# Side-chain swaps in a minibinder against a ferroxidase

The target was a ferroxidase from Agaricomycetes.

Target sequence: MEQYHALSDSTMDSLLENLEDLLDTVGNPDLEVEYHSGVLTLNLGEHGTYVINKQPPNKQIWLSSPVSGPKRYDYDEELDDWIYLRDGQPMGDLLNTELSQALGMPVNLGVDHVSEKVQ

Starting binder sequence: HMSPEERVLYGEFATFAKIMVGNFLPPGGGPKADLKEMLDEMRKLSPNVKKLAEAYERIVDAN

A model of the two together, with the target as the first chain:
């Protein structure tokens, strides 16, 4: 459990910081990211709203995408990444792809190499 | 009367479920089976989160 919180808290903090930087770059006042009570929400206006939160009882991160629907991510120690077991796709890859398409610009949220970002 | 830990869990999943179900609707809202699977996992978390998940499951089934 301590390892889970270290990994997931670092991931959520990185998500928030990098999303804040991304939205500042875009400069659209209708776009918003919040991290409140363990729940991260990313409002992309007409593109919809992402929600990402820790799920400690299952040691997972849960994500709901307005594009691809809900996903449950497990930490994979060999890949050092949050992985969706049904298709093996890392959470970072999904977010980078979908946000790049939604915003029309390259996106790299830098939430891979999960253990290397633990503070 | 909820414990402090259950209250936090409930609030987190209330927010998550509201947004997840809202994203279900058209177009490109994602597969309904994945939505129901997530609601099923919520049902296992606590009695209060179970009631919340059941309420959203009824909304999903009605649409």
């Amino acid at each position: 459990m301590e390892q889970y919180h270290a990994l997931s808290d670092s991931t959520m903090d990185s998500l928030l910081e990098n999303l804040e930087d991304l939205l500042d770059t875009v400069g659209n006042p209708d776009l918003e990211v919040e991290y409140h009570s363990g729940v991260l929400t990313l409002n992309l206006g007409e593109h919809g709203t992402y929600v990402i939160n820790k799920q400690p009882p299952n040691k997972q991160i849960w994500l709901s995408s307005p594009v691809s629907g809900p996903k449950r991510y497990d930490y994979d120690e060999e890949l050092d990444d949050w992985i969706y077991l049904r298709d093996g796709q890392p959470m970072g890859d999904l977010l980078n792809t979908e946000l790049s398409q939604a915003l029309g610009m390259p996106v790299n949220l830098g939430v891979d190499h999960v253990s290397e970002k633990v503070q | 009367h909820m414990s402090p830990e259950e209250r936090v869990l409930y609030g987190e999943f209330a927010t998550f479920a509201k947004i997840m179900v809202g994203n279900f609707l058209p177009p490109g809202g994602g597969p309904k089976a994945d939505l129901k699977e997530m609601l099923d996992e919520m049902r296992k978390l606590s009695p209060n989160v179970k009631k919340l998940a059941e309420a959203y499951e009824r909304i999903v089934d009605a649409n």

Nothing was measured in the laboratory: all structures and effects on binding were computed.

1. G to P at position 30, in a binder loop, gave a large predicted gain, and this variant became the reference. Glycine had only grazed target S68 and G69, whereas proline rested against G69. Its ring may have stiffened the loop while adding contact surface, outweighing a lost hydrogen bond between binder N23 and target S64.

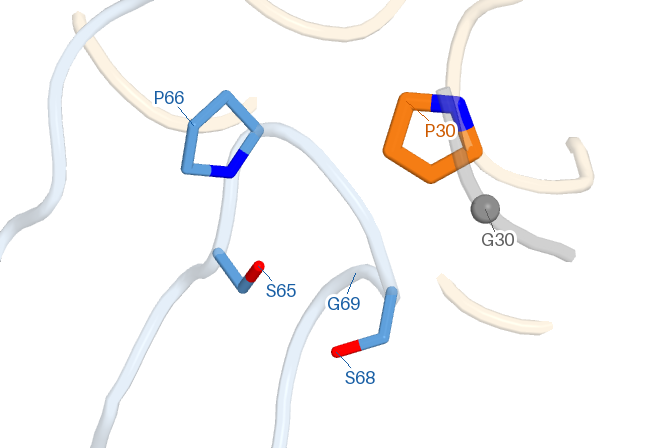
G to P at position 30, with the old residue in gray, the new one in orange and target S65, P66, S68 and G69 in blue. Each close-up shows one of several predicted models, with close polar atoms joined by dashes; a bond that most other predictions lack is treated as absent in the text.

2. L to V at position 35, in the binder's second helix, was predicted to be neutral and was not kept. Both side chains only brushed target P70, so shortening the leucine probably removed little of use.

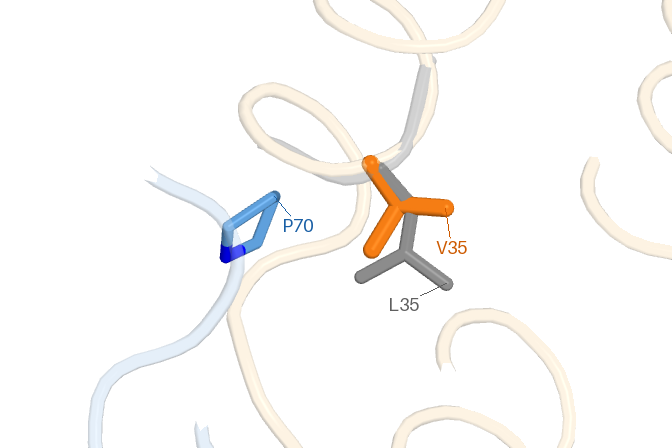
L to V at position 35, beside target P70.

3. E to L at position 41 and M to L at position 42, both in the second helix, were together predicted to be strongly deleterious. In the reference, both residues lay against target W62, and E41 also met target R72. The variant could not be placed reliably on the target, so its contacts offered no explanation.

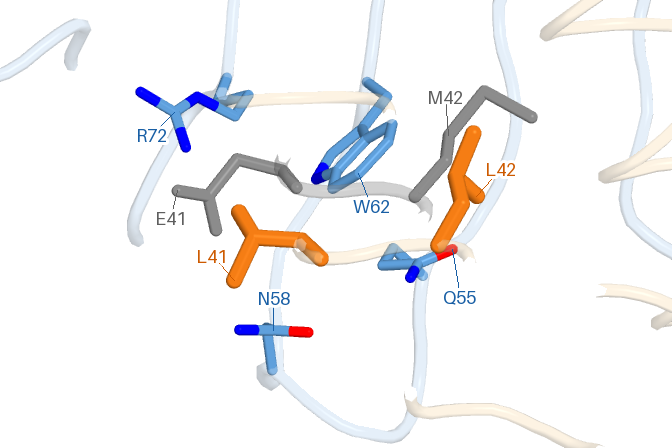
E to L at position 41 and M to L at position 42, with target Q55, N58, W62 and R72.

4. F to V at position 13, in the first helix, combined with P to R at position 26, in the loop, outperformed the reference in silico, and both swaps were kept. Phenylalanine had covered target N53, Q55 and W62, while valine scarcely reached Q55, and binder I19 lost touch with target T41. Arginine, however, formed a hydrogen bond to the backbone of target E46, where proline had had no lasting partner. That bond may have offset the lost packing, but neither swap was tested alone.

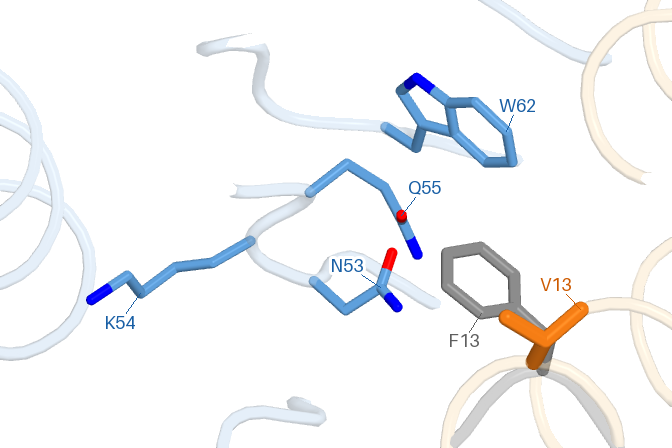
F to V at position 13, with target N53, K54, Q55 and W62.

5. M to W at position 20, in the first helix, made the modelled interaction much weaker. Methionine had fitted against target S64 and P70, but tryptophan kept only a glancing contact with S64. The rigid indole probably could not settle where a slender, flexible chain had lain.

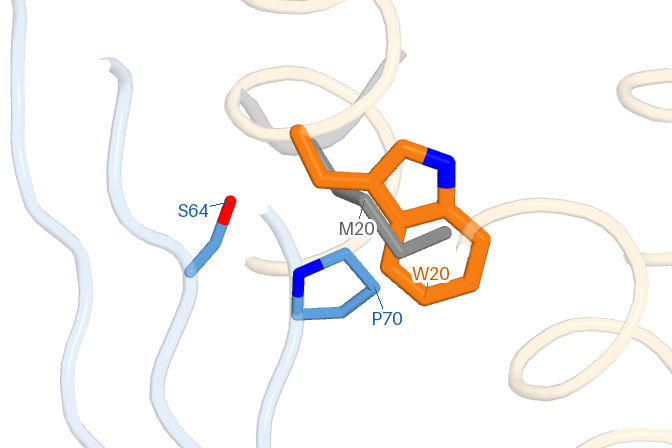
M to W at position 20, with target S64 and P70.

6. E to N at position 12, in the first helix, was predicted to be beneficial and was carried forward. Like glutamate, asparagine leaned on target V39, but it added a hydrogen bond to the backbone of target S37 and a backbone-mediated one to target N53. Binder L9 and F16 gained contact with target P57 and N53, respectively, while binder L45 left target W62. The short, neutral amide, which can donate hydrogen bonds as a carboxylate cannot, apparently seated the helix better.

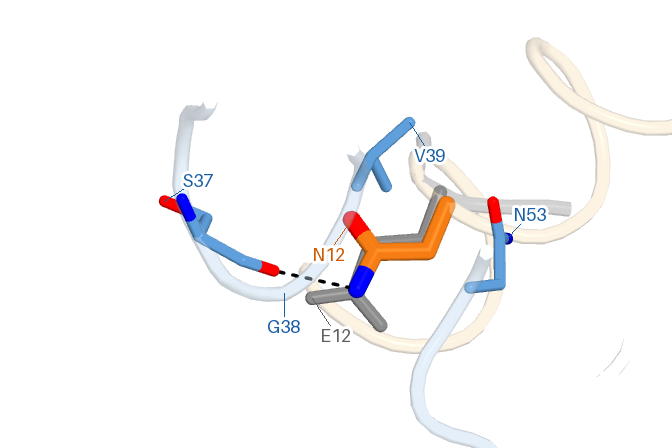
E to N at position 12, with target S37, G38, V39 and N53.

7. I to Y at position 19, in the first helix, with M to D at position 38, in the second, produced a large predicted loss. Tyrosine retained isoleucine's contacts with target T49 and V51 and added T41. Aspartate formed a salt bridge with target R72 but gave up methionine's contact with target W62, and binder N12 lost its bond to target S37. The new contacts evidently did not compensate, although this variant could not separate the two swaps.

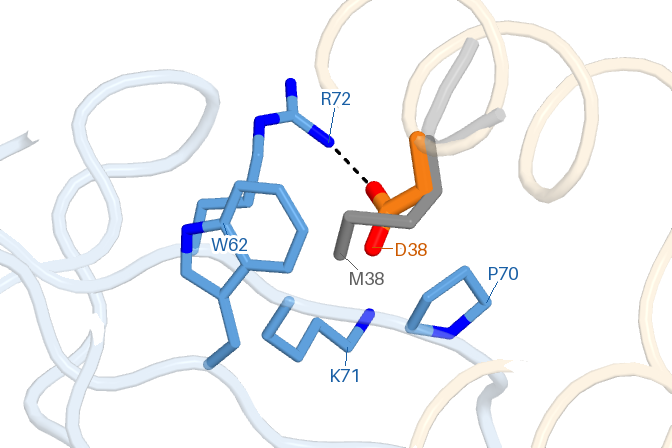
M to D at position 38, with target W62, P70, K71 and R72.

8. F to R at position 16, in the first helix, underperformed by a wide margin in silico. The phenyl ring had spanned target strand residues V51, N53, W62, L63 and S64. Arginine still met V51 and W62 and hydrogen-bonded to N53 and S64, but binder N12 and N23 lost their respective bonds to those same two residues. Burying a charge in place of a broad nonpolar ring was probably costly.

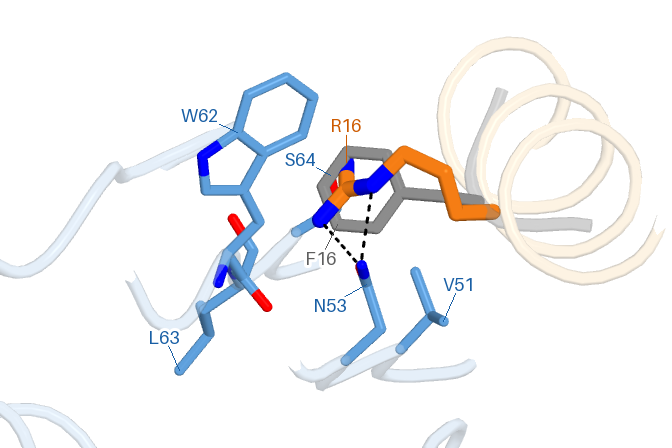
F to R at position 16, with target V51, N53, W62, L63 and S64.

9. N to Q at position 12, paired with F to I at position 16, greatly weakened the modelled interaction. Glutamine preserved the contacts with target S37 and V39 but not the backbone bond to N53. Isoleucine reached target V51 and N53, leaving W62, L63 and S64 behind. The reduced coverage was a plausible cause, though the longer amide may have contributed.

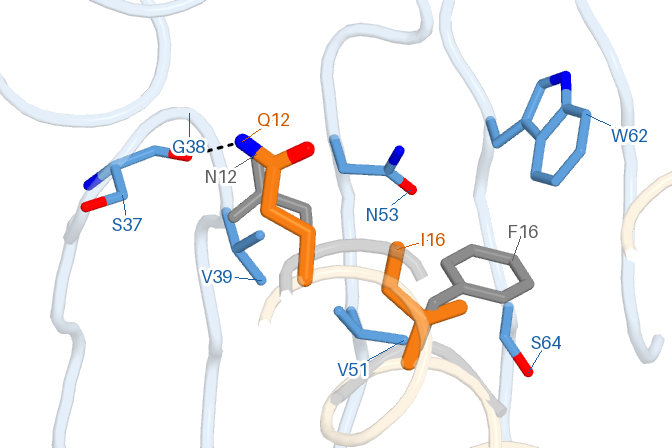
N to Q at position 12 and F to I at position 16, with target S37, V39, V51, N53 and W62.

10. F to P at position 16 and I to M at position 19 were jointly predicted to be highly deleterious. Methionine maintained the contacts with target T49 and V51. Proline met target V39, V51 and N53 but not W62, L63 or S64, and binder N12 and T15 both came away from V39. Lacking a backbone amide hydrogen, proline may have distorted the helix, although its effect was not isolated.

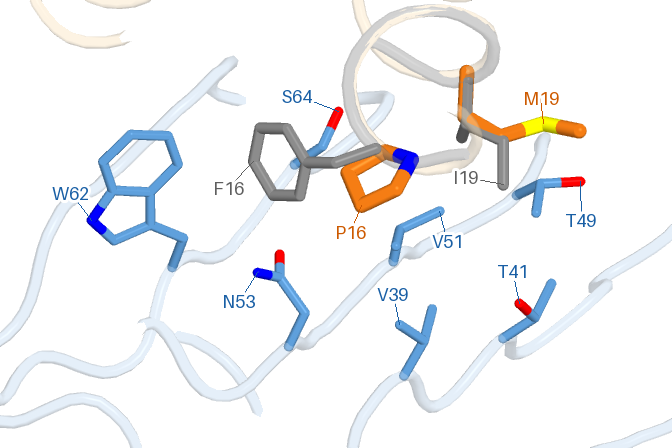
F to P at position 16 and I to M at position 19, with target V39, T49, V51, N53 and W62.

11. R to Y at position 26, together with E to R at position 41, led to a large predicted loss. Tyrosine forfeited the bond to the backbone of target E46 and found no stable substitute. Binder R41 still lay against target W62 and R72, but now brought a positive charge close to that of R72. The missing bond and the repulsion could each have mattered.

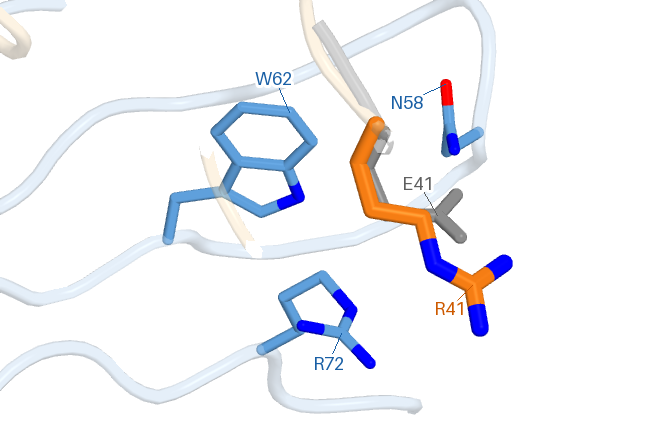
E to R at position 41, with target N58, W62 and R72.

12. M to D at position 38, this time alone, underperformed in silico. Aspartate again stayed against target P70 and R72 and traded the W62 contact for a salt bridge to R72, suggesting that nonpolar packing was worth more here than a charge pair. The predicted loss was smaller than in variant 7, implying that tyrosine at position 19 had added to the cost there.

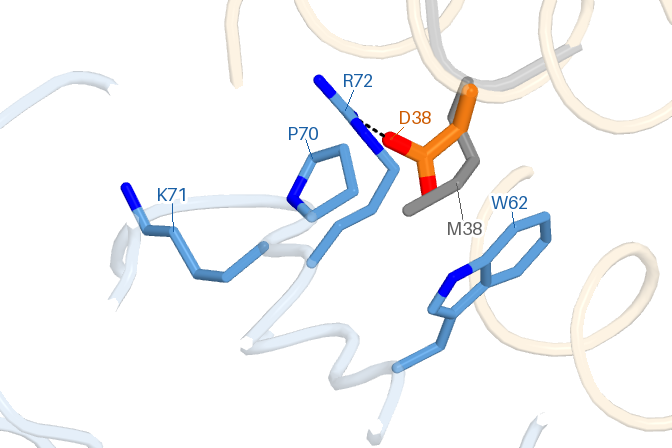
M to D at position 38, among target W62, P70, K71 and R72.

13. M to W at position 42 left the modelled interaction far weaker. Either residue sat against target W62, but binder R26 lost its bond to target E46 and binder E41 parted from target R72, while new packing appeared elsewhere. The bulkier ring may have shifted the binder as a whole.

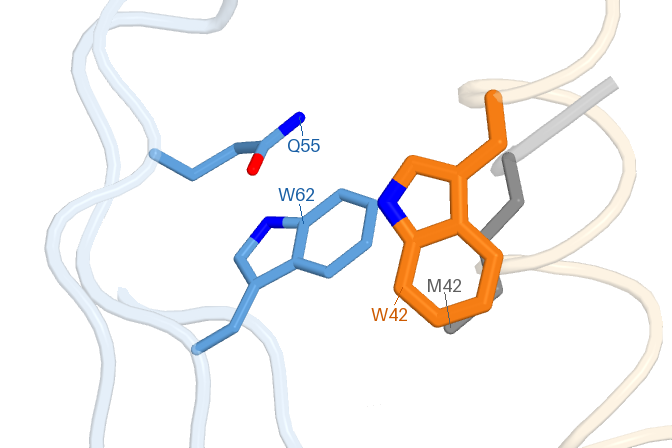
M to W at position 42, with target Q55 and W62.

14. I to N at position 19 was predicted to be deleterious. Isoleucine had rested on target T49 and V51; asparagine kept V51 and hydrogen-bonded to the T49 backbone and to target S64. Meanwhile, binder N23 lost its own bond to T49 and binder M20 left S64. The new amide seemed to compete with its neighbours while supplying less nonpolar surface.

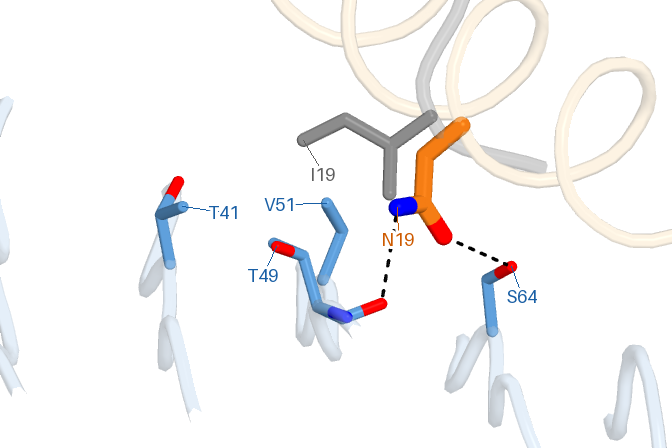
I to N at position 19, with target T41, T49, V51 and S64.

15. N to E at position 12, with N to Q at position 63, the binder's C-terminus, gave a predicted loss. Glutamate kept the contact with target V39 but surrendered the bonds to S37 and N53. Neither amide at position 63 engaged the target consistently, so the reversal of variant 6 was the likelier cause.

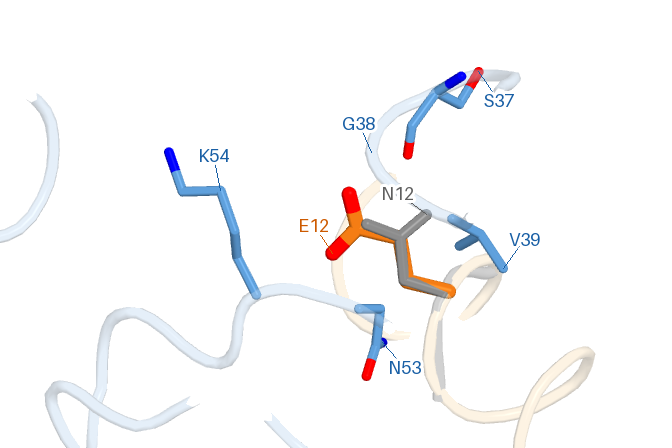
N to E at position 12, with target S37, G38, V39, N53 and K54.

16. F to I at position 16 and N to L at position 23, both in the first helix, underperformed severely in silico. No dependable bound arrangement emerged, so the new contacts were unknown. The pair removed both the aromatic ring and the amide that, in the reference, bonded to target T49 and S64 and lay against P66.

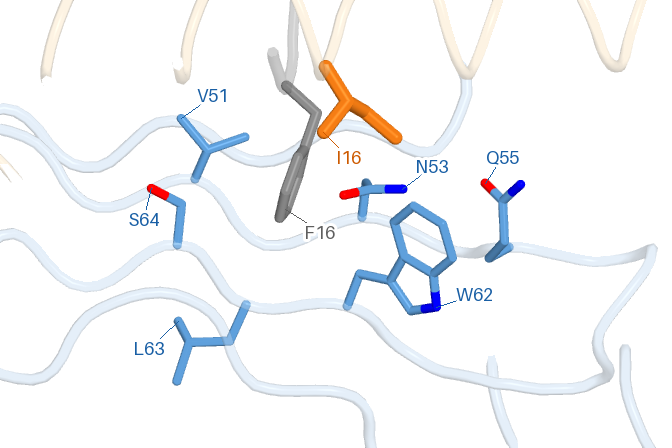
F to I at position 16, with target V51, N53, Q55, W62, L63 and S64.

17. F to L at position 16 made the modelled interaction weaker. Leucine held on to target V51, N53 and W62 but fell short of L63 and S64. The penalty was milder than with arginine, suggesting that nonpolar character helped but did not replace the reach of the flat ring.

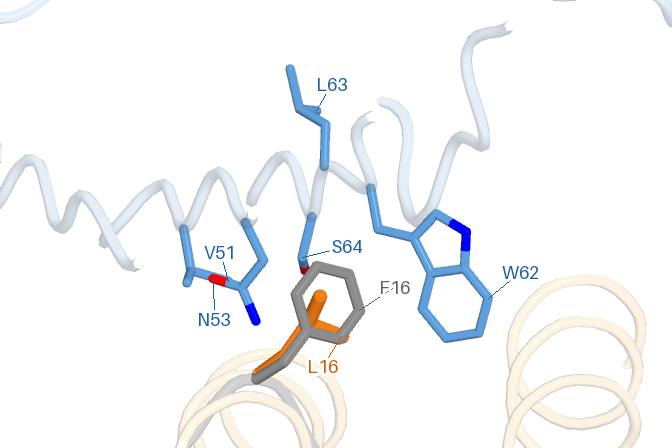
F to L at position 16, with target V51, N53, W62, L63 and S64.

The best design overall was variant 6, a large predicted gain over the start, with a confidently modelled interface. It carried E to N at position 12, F to V at position 13, P to R at position 26 and G to P at position 30.

Final binder sequence: HMSPEERVLYGNVATFAKIMVGNFLRPGGPPKADLKEMLDEMRKLSPNVKKLAEAYERIVDAN

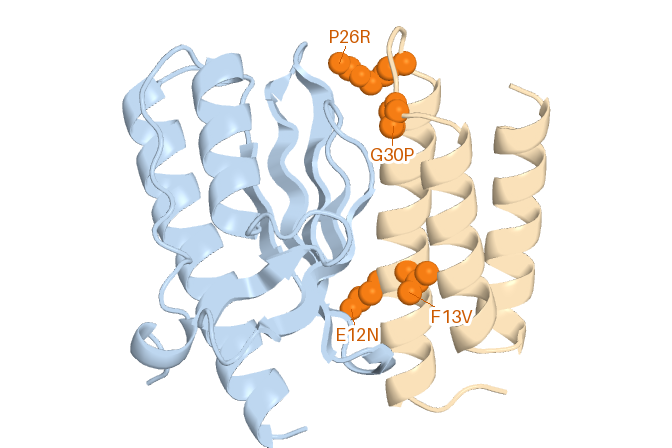
The whole final complex, with the target in pale blue, the binder in pale orange and the side chains that differ from the start as orange spheres.

The predictions favored a nonpolar core laid across the target's strands: an aromatic F16 reaching from target V51 to W62 and S64, a compact I19 on target T49 and V51, and flexible methionines at positions 20, 38 and 42 around target P70 and W62. At the rim, they favored hydrogen bonds to the target backbone from binder N12, N23 and probably R26, along with proline at loop position 30. Acidic binder residues D34 and E37 paired with target R86, and E37 also with R72, though neither was varied. The predictions disfavored a smaller or charged residue at position 16, tryptophan at 20 or 42, polar replacements at 19 or 38 even when they formed new bonds, and possibly a positive charge at 41, beside target R72.